Client: A loop tryptophan, lying between a helix and a strand, stands out at this site on a Dabb family protein. What does an antibody Fv need here?

Target: MFVHTVYFWLNNPGSDDDRQALRAGLETLKGITHFEALYIGKPADTRRPVIDHSYDWSLTYVFRDQAAHDAYQEDPIHLKFVETCARYWSKVQVYDAVE

Starting Fv: VH: EVQLVQSGAEVKKPGSSVKVSCKASGGTFRLYAISWVRQAPGQGLEWMGVITGFNGDTDYAQKFQGRVTITADESTSTAYMELSSLRSEDTAVYYCARDQIFYRDFIFQYWGQGTLVTVSS VL: NFMLTQPHSVSESPGKTVTISCTRSSGDIASSGVQWYQQRPGSAPTTVIYRDSKRPSGVPDRFSGSIDSSSNSASLTISGLKTEDEADYYCQSDDSRTNTVVFGGGTKLTVL

In silico complex, binder last:
């Protein structure tokens, strides 16, 4: 399995419009069919110092392998998402993991 | 319509520095990384280093560590490569090349036109 | 810290097929994607193959790429050679642990 996890920080974290616009963009990624599992989330109510609560949205994909992840990156839906939504975030952090 | 437009040719003396610019158009600068690749006359391509548009992080080839500095200005969508302590063997065409930060690989689909730097004694 | 080794030159007649090899010195050739670039004299390189075997839009299907784990190598194959294919060809991969790029030494293709 190839696990692709992304955290997004908004440019304007006080803007509900921007928050919902980025969430709507993330929902479009469900149209990409190369994944085993997909989760879109927000910070849980956990507060220990090791826990980073500062992000606004999370995106987690489970892919069968690296080739499925490559196909996701090149998918026209993914390219459209990046082009239209990059204006909403100030920071993106990616973690890619394999067993 | 992606374009990488580099600054013009330069003639430099040994011991001096050169700073080459690369203006990127098309797309959102913070989504890309800009690499610098040089080619001495009659020689192959030699990667020098990269700057990530999102956060300004740099990585350099070991050969150039300490002599090369790569910077960027997101507001003008421009990357810069400065090479110091120039020698005659630094005579080369210097290219900038762009890849997407979301891809796991360095895939240089777009290249600048090249900048000839001549170091003559 | 690996090297990519290419033959210095290859030649073949128009209409024929040529294969240019790219051998990785250490680590698995499959661990990172292999790109191929064409460079004509006086011009910037252009991508003809990426991620081992994929073609960018506009590259003819007579260009193909492959990898072979048993020889730890990549190959660029050009079928139906045309005089316009005469150029230098470079393979390229990356070392993800150091975030650095490695180019092969280049191959001059002559179409006779």

Consultant: Every structure and binding effect we discuss is computed, not measured. Numbering is sequential along each chain. The tryptophan is target Trp89, which heavy-chain Arg30 and Phe54 contact. CDR-H3 meets helical target residues including Gln73 and Val82, while basic antibody residues pair with target Asp70 and Glu74. Each step is compared with the parent, the best design so far.

Client: What about heavy-chain p.Leu31Val, p.Gln100Asp and p.Phe102Tyr?

Consultant: Predicted affinity falls. In the parent, Leu31 in CDR-H1 and Phe102 in CDR-H3 rest against target Val82, while Gln100 grazes target Leu79. Added polarity may suit this greasy patch poorly, but no single change can be blamed.

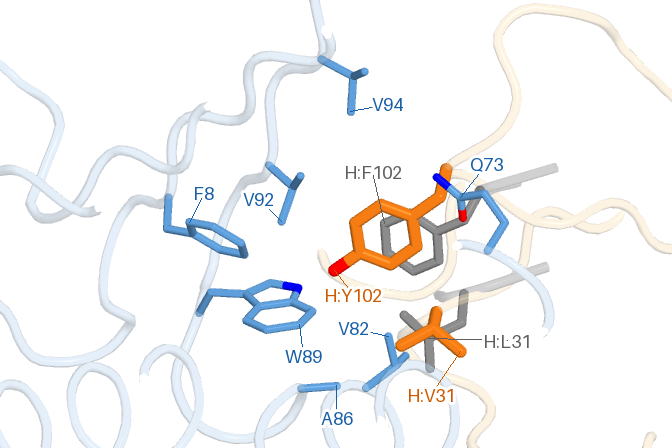
Heavy-chain p.Phe102Tyr and p.Leu31Val near target Val82 and Ala86, with old side chains gray, new ones orange and target residues blue. Only one of the repeated predictions is pictured each time, with dashes for its possible hydrogen bonds; the text goes by what most predictions agree on, which may be fewer bonds.

Client: And heavy-chain p.Tyr103Arg?

Consultant: The predicted effect is negative. This CDR-H3 tyrosine lies against target Gln73. Arginine cannot be placed reliably, but a flexible, charged side chain probably replaces a ring badly.

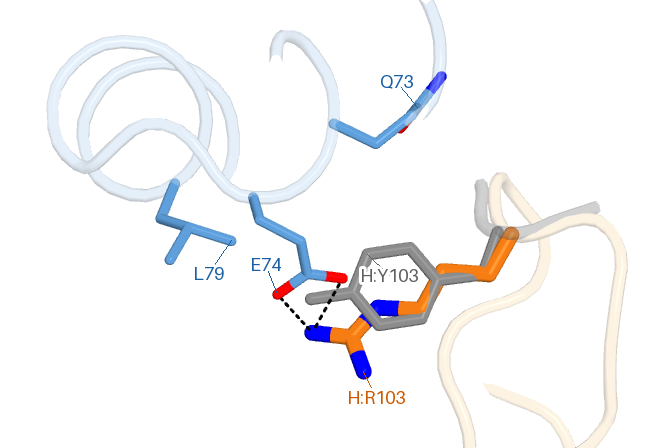
Heavy-chain p.Tyr103Arg with target Gln73, Glu74 and Leu79.

Client: Heavy-chain p.Thr28Asn, in CDR-H1?

Consultant: Computed binding goes down. Threonine has no stable target contact and the variant's geometry is uncertain, so the contacts offer no explanation.

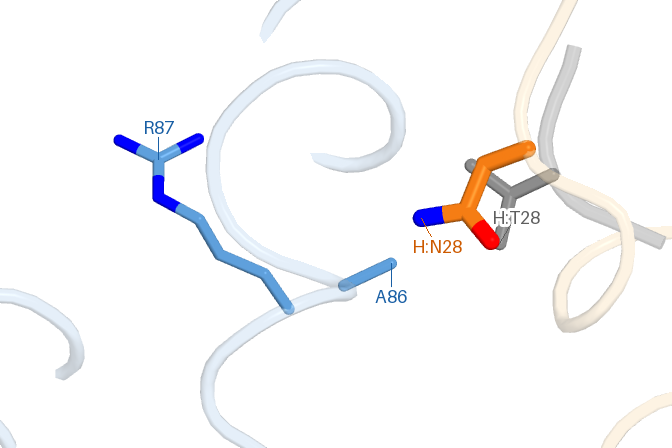
Heavy-chain p.Thr28Asn with target Ala86 and Arg87.

Client: How does heavy-chain p.Arg104Asn fare?

Consultant: It is expected to reduce affinity. This CDR-H3 arginine leans on target Gln66 and forms a salt bridge with target Asp70. Shorter, neutral asparagine cannot supply that charge pairing, a likely cause.

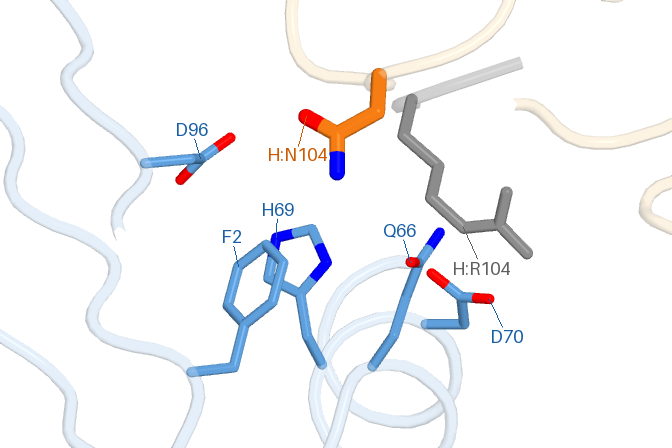
Heavy-chain p.Arg104Asn with target Gln66 and Asp70.

Client: Heavy-chain p.Gln100Trp?

Consultant: Predicted affinity falls. Glutamine only brushes target Leu79. A bulky indole may not fit there, though no dependable structure shows this.

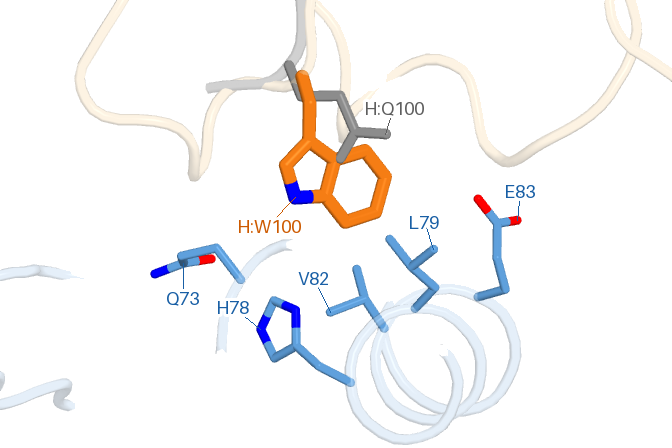
Heavy-chain p.Gln100Trp with target His78, Leu79 and Val82.

Client: What of heavy-chain p.Arg30Ser with p.Phe102Tyr?

Consultant: The predicted effect is negative, so the start remains the parent. Arg30 in CDR-H1 hydrogen-bonds to the backbone of target Trp89 and Ser90. Serine may lack that reach, or tyrosine's hydroxyl may be unwelcome near target Val82.

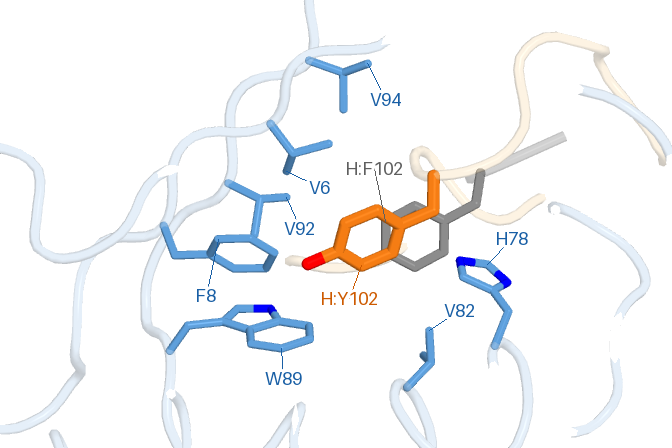
Heavy-chain p.Phe102Tyr with target Val82, Trp89 and Val92.

Client: Heavy-chain p.Thr28Asn, p.Leu31Ala and p.Phe102Leu together?

Consultant: Predicted affinity rises, and all three enter the parent. Asn28 gains hydrogen bonds with target Glu83. Ala31 still touches target Val82 but leaves target Ala86, which heavy-chain Arg30 now engages. Leu102 keeps the backbone hydrogen bond to target Gln73 and adds contact with target His78, while heavy-chain Tyr32 settles against Glu83. Since Asn28 alone is unfavorable, the smaller residue 31 may let CDR-H1 seat differently, but it is not tested separately.

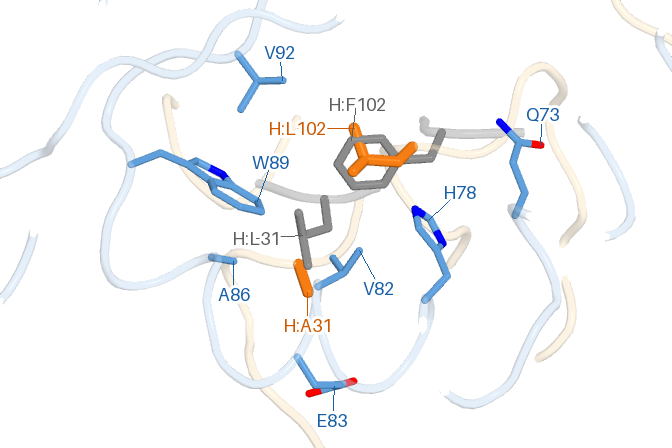
Heavy-chain p.Phe102Leu and p.Leu31Ala with target His78, Val82 and Ala86.

Client: And heavy-chain p.Gly27Tyr, p.Phe54Gln and p.Tyr103Thr?

Consultant: Computed binding goes down sharply. In the parent, Gly27 skims target Glu83, Phe54 in CDR-H2 covers target Trp89 through Lys91, and Tyr103 meets target Gln73 and Leu79. Removing both packing rings is plausibly costly, although bulk at position 27 could contribute.

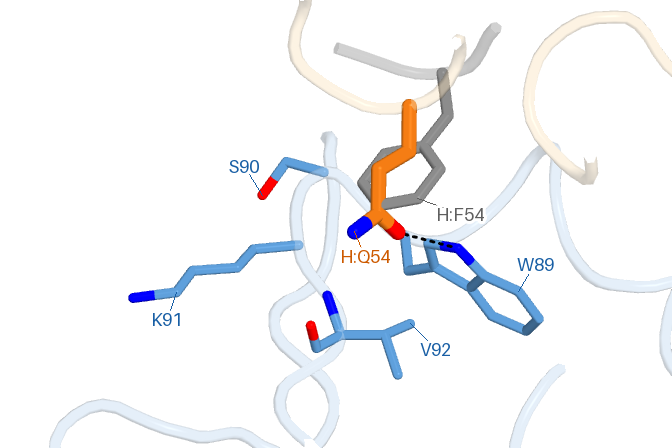
Heavy-chain p.Phe54Gln with target Trp89, Ser90 and Lys91.

Client: What about heavy-chain p.Asn28Ser with p.Leu102Phe?

Consultant: The pair is expected to enhance affinity, and both carry forward. Ser28 still bonds to target Glu83 through its own backbone, though the bond to Glu83's backbone goes. The restored Phe102 trades target His78 for Trp89, Val92 and Val94, retaining Val82. That broader hydrophobic contact may outweigh the losses, which include heavy-chain Arg104's backbone bond to target Gln73.

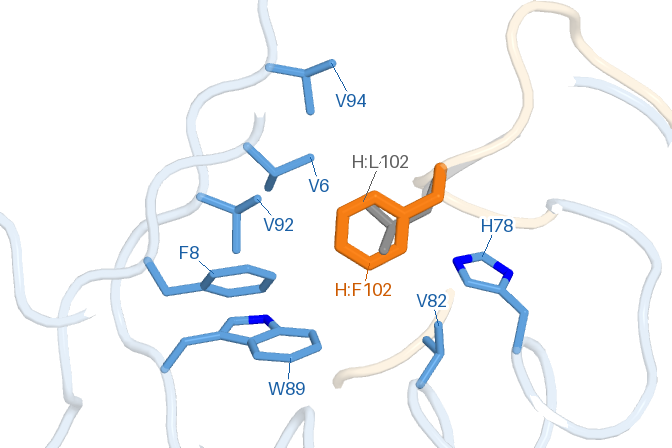
Heavy-chain p.Leu102Phe with target Val82, Trp89, Val92 and Val94.

Client: Heavy-chain p.Ala31Lys?

Consultant: Predicted affinity falls steeply. Alanine's methyl sits against target Val82. Lysine's placement is unresolved, but it probably forces length and charge into a tight, nonpolar spot.

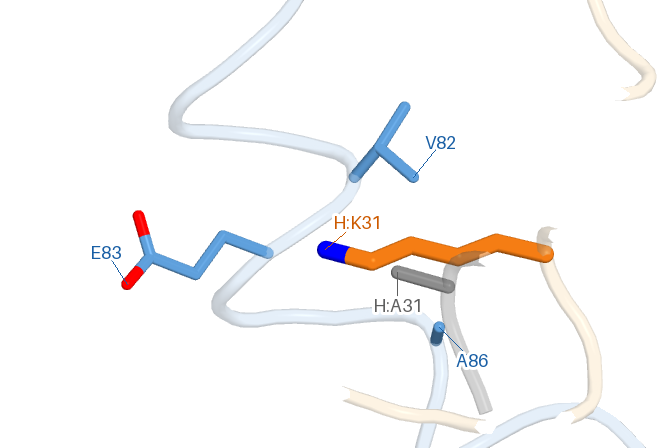
Heavy-chain p.Ala31Lys with target Val82, Glu83 and Ala86.

Client: Heavy-chain p.Arg30Leu and p.Arg104Lys, plus light-chain p.Arg51Gly?

Consultant: The predicted effect is negative. Leu30 touches target Ala86 and Arg87 but loses arginine's hydrogen bonds to the target backbone. Lys104 preserves the salt bridge to target Asp70, whereas Gly51 in CDR-L2 gives up bridges to target Asp70 and Glu74. Heavy-chain Tyr103 gains a hydrogen bond to Glu74 but leaves target Leu79. The losses at positions 30 and 51 seem the likeliest causes.

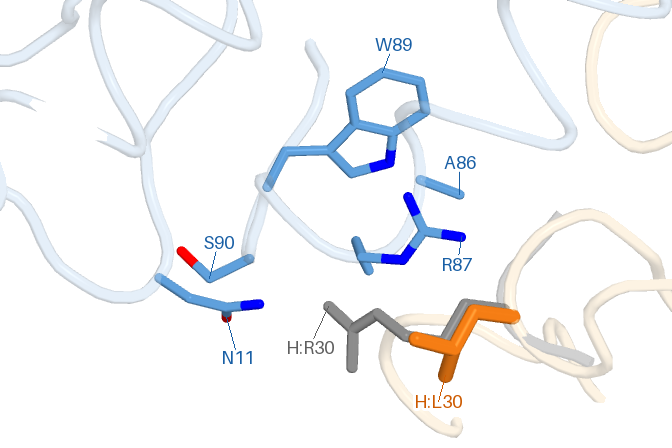
Heavy-chain p.Arg30Leu with target Ala86, Arg87 and Trp89.

Client: How about heavy-chain p.Ser28Gly with light-chain p.Arg51Pro?

Consultant: They are expected to reduce affinity greatly. The parent's Ser28 holds target Glu83, and its Arg51 pairs with target Asp70 and Glu74. Proline removes that charge, and either change could disturb its loop, but the variant's arrangement is unclear.

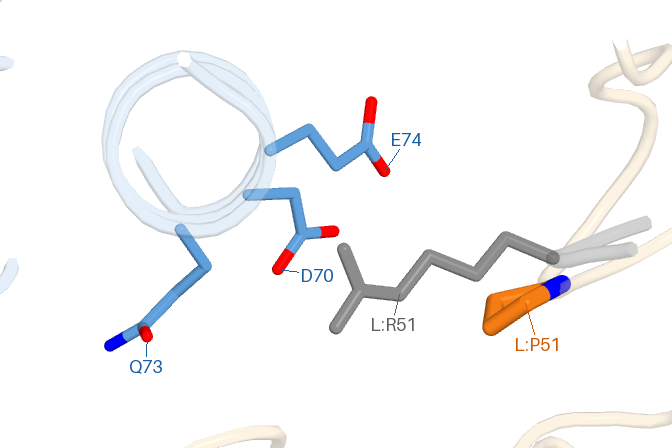
Light-chain p.Arg51Pro with target Asp70, Gln73 and Glu74.

Client: Heavy-chain p.Arg30Ser and p.Phe54Tyr?

Consultant: Computed binding goes down a long way. Ser30 keeps the hydrogen bond to target Ala86's backbone but loses the one to Trp89. Tyr54 retains target Lys91 and bonds to Val92's backbone, yet stops packing against target Trp89, Ser90 and Val92. Heavy-chain Ser28 also loses its bond to target Glu83, and Phe102 its contact with target Val94. Together, the changes appear to loosen the grip around the tryptophan.

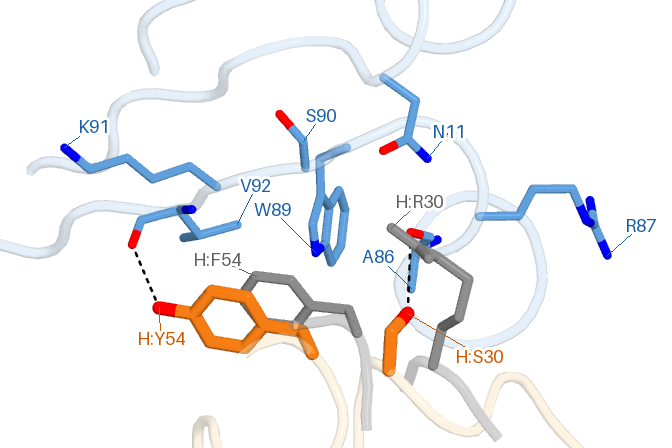
Heavy-chain p.Phe54Tyr and p.Arg30Ser with target Ala86, Trp89, Lys91 and Val92.

Client: And heavy-chain p.Tyr103Asn?

Consultant: Predicted affinity falls. Tyrosine spans target Gln73, Glu74 and Leu79, whereas asparagine scarcely reaches Gln73, suggesting that the ring's broad face matters.

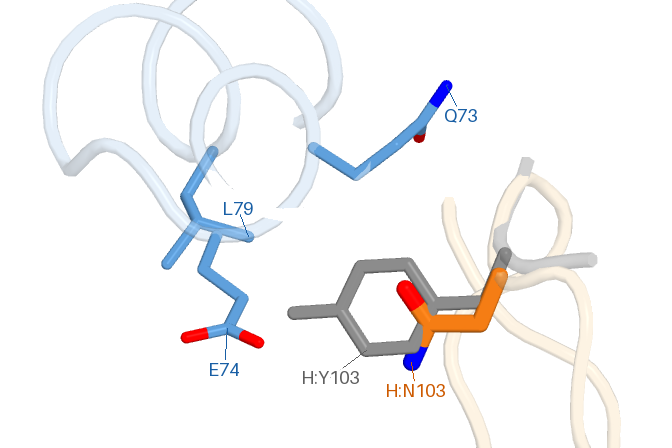
Heavy-chain p.Tyr103Asn with target Gln73, Glu74 and Leu79.

Client: Heavy-chain p.Phe54Ile with p.Tyr103Ser?

Consultant: The predicted effect is strongly negative. Phe54 lies along target Trp89 through Val92, and Tyr103 covers the target's Gln73 patch. No trustworthy pose emerges, but branched isoleucine and small serine presumably cannot match those flat surfaces.

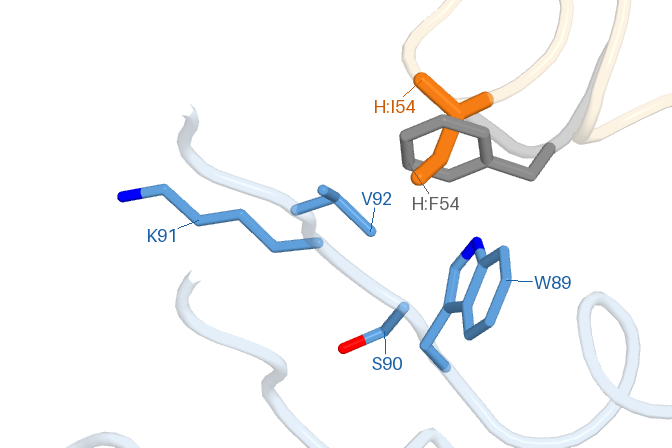
Heavy-chain p.Phe54Ile with target Trp89, Lys91 and Val92.

Client: What of heavy-chain p.Gly27His and p.Tyr103Trp, with light-chain p.Tyr50Asn?

Consultant: Computed binding is essentially unchanged, so the parent stays. His27, like glycine, hardly meets target Glu83. Trp103 keeps tyrosine's contacts and adds a hydrogen bond to target Gln73's backbone. Asn50, in the light-chain framework, loses tyrosine's hold on target Glu74, and heavy-chain Phe102 slips off target Val94. Gains and losses may cancel.

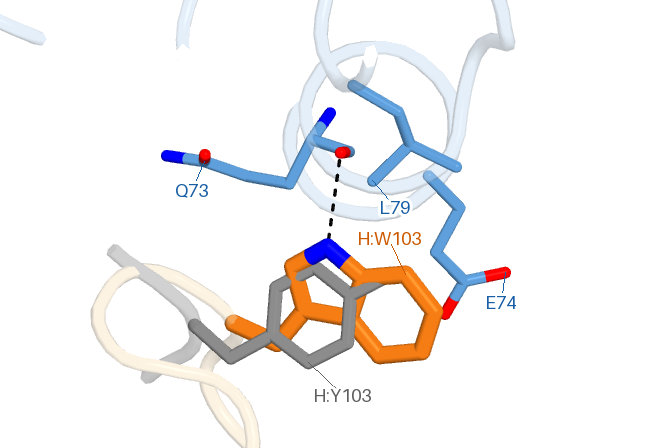
Heavy-chain p.Tyr103Trp with target Gln73, Glu74 and Leu79.

Client: And heavy-chain p.Tyr103Phe?

Consultant: Predicted affinity rises, making this the parent. Phenylalanine covers the same target residues, Gln73, Glu74 and Leu79, so the hydroxyl looks dispensable. Heavy-chain Tyr32 stops packing against target Glu83, though it has a hydrogen bond there. These contacts do not explain the gain.

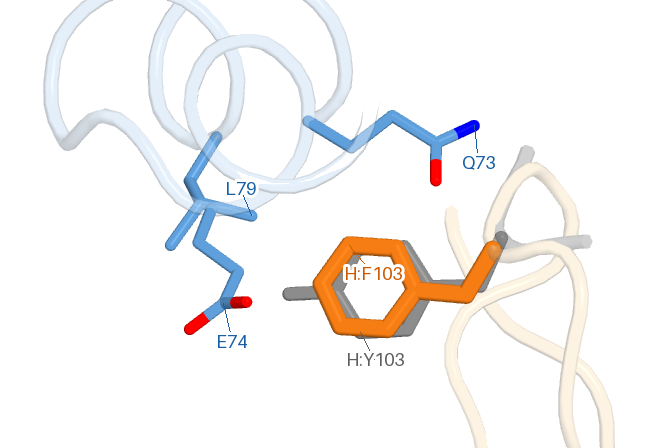
Heavy-chain p.Tyr103Phe with target Gln73, Glu74 and Leu79.

Client: Which design is best overall?

Consultant: This parent, which differs from the start by heavy-chain p.Thr28Ser, p.Leu31Ala and p.Tyr103Phe. Its predicted binding is far better, and its interface is modelled with moderate confidence.

Sequence: VH: EVQLVQSGAEVKKPGSSVKVSCKASGGSFRAYAISWVRQAPGQGLEWMGVITGFNGDTDYAQKFQGRVTITADESTSTAYMELSSLRSEDTAVYYCARDQIFFRDFIFQYWGQGTLVTVSS VL: NFMLTQPHSVSESPGKTVTISCTRSSGDIASSGVQWYQQRPGSAPTTVIYRDSKRPSGVPDRFSGSIDSSSNSASLTISGLKTEDEADYYCQSDDSRTNTVVFGGGTKLTVL

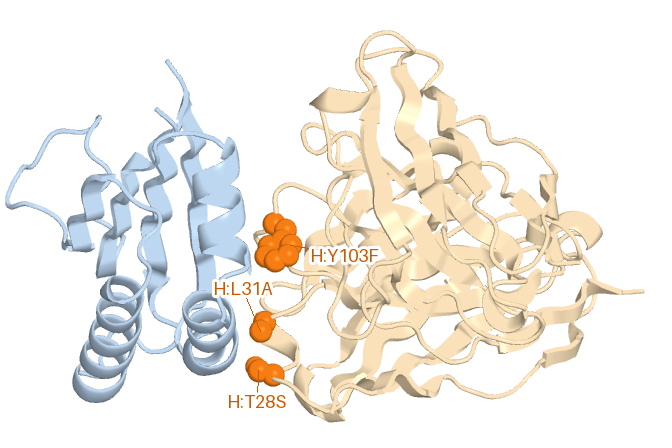
The final complex, with the target pale blue, the antibody pale orange and side chains that differ from the start as orange spheres.

Client: So what does this target want from a binder?

Consultant: The predictions favor three heavy-chain phenylalanines: Phe54 against target Trp89 and Val92, Phe102 among target Val82, Trp89, Val92 and Val94, and Phe103 across target Gln73, Glu74 and Leu79. In CDR-H1, they favor small Ala31 beside target Val82, Ser28 at target Glu83, and Arg30 reaching the target backbone at Ala86 and Trp89. The target's acidic Asp70 and Glu74 suit positive partners, here heavy-chain Arg104 and light-chain Arg51 and Lys54.

On the heavy chain, the predictions disfavor lysine at 31, tryptophan at 100, arginine or asparagine at 103, and asparagine at 104. Tyrosine at 102 also looks risky, as does replacing heavy-chain Arg30 or Phe54 or light-chain Arg51, although that evidence comes only from combined changes.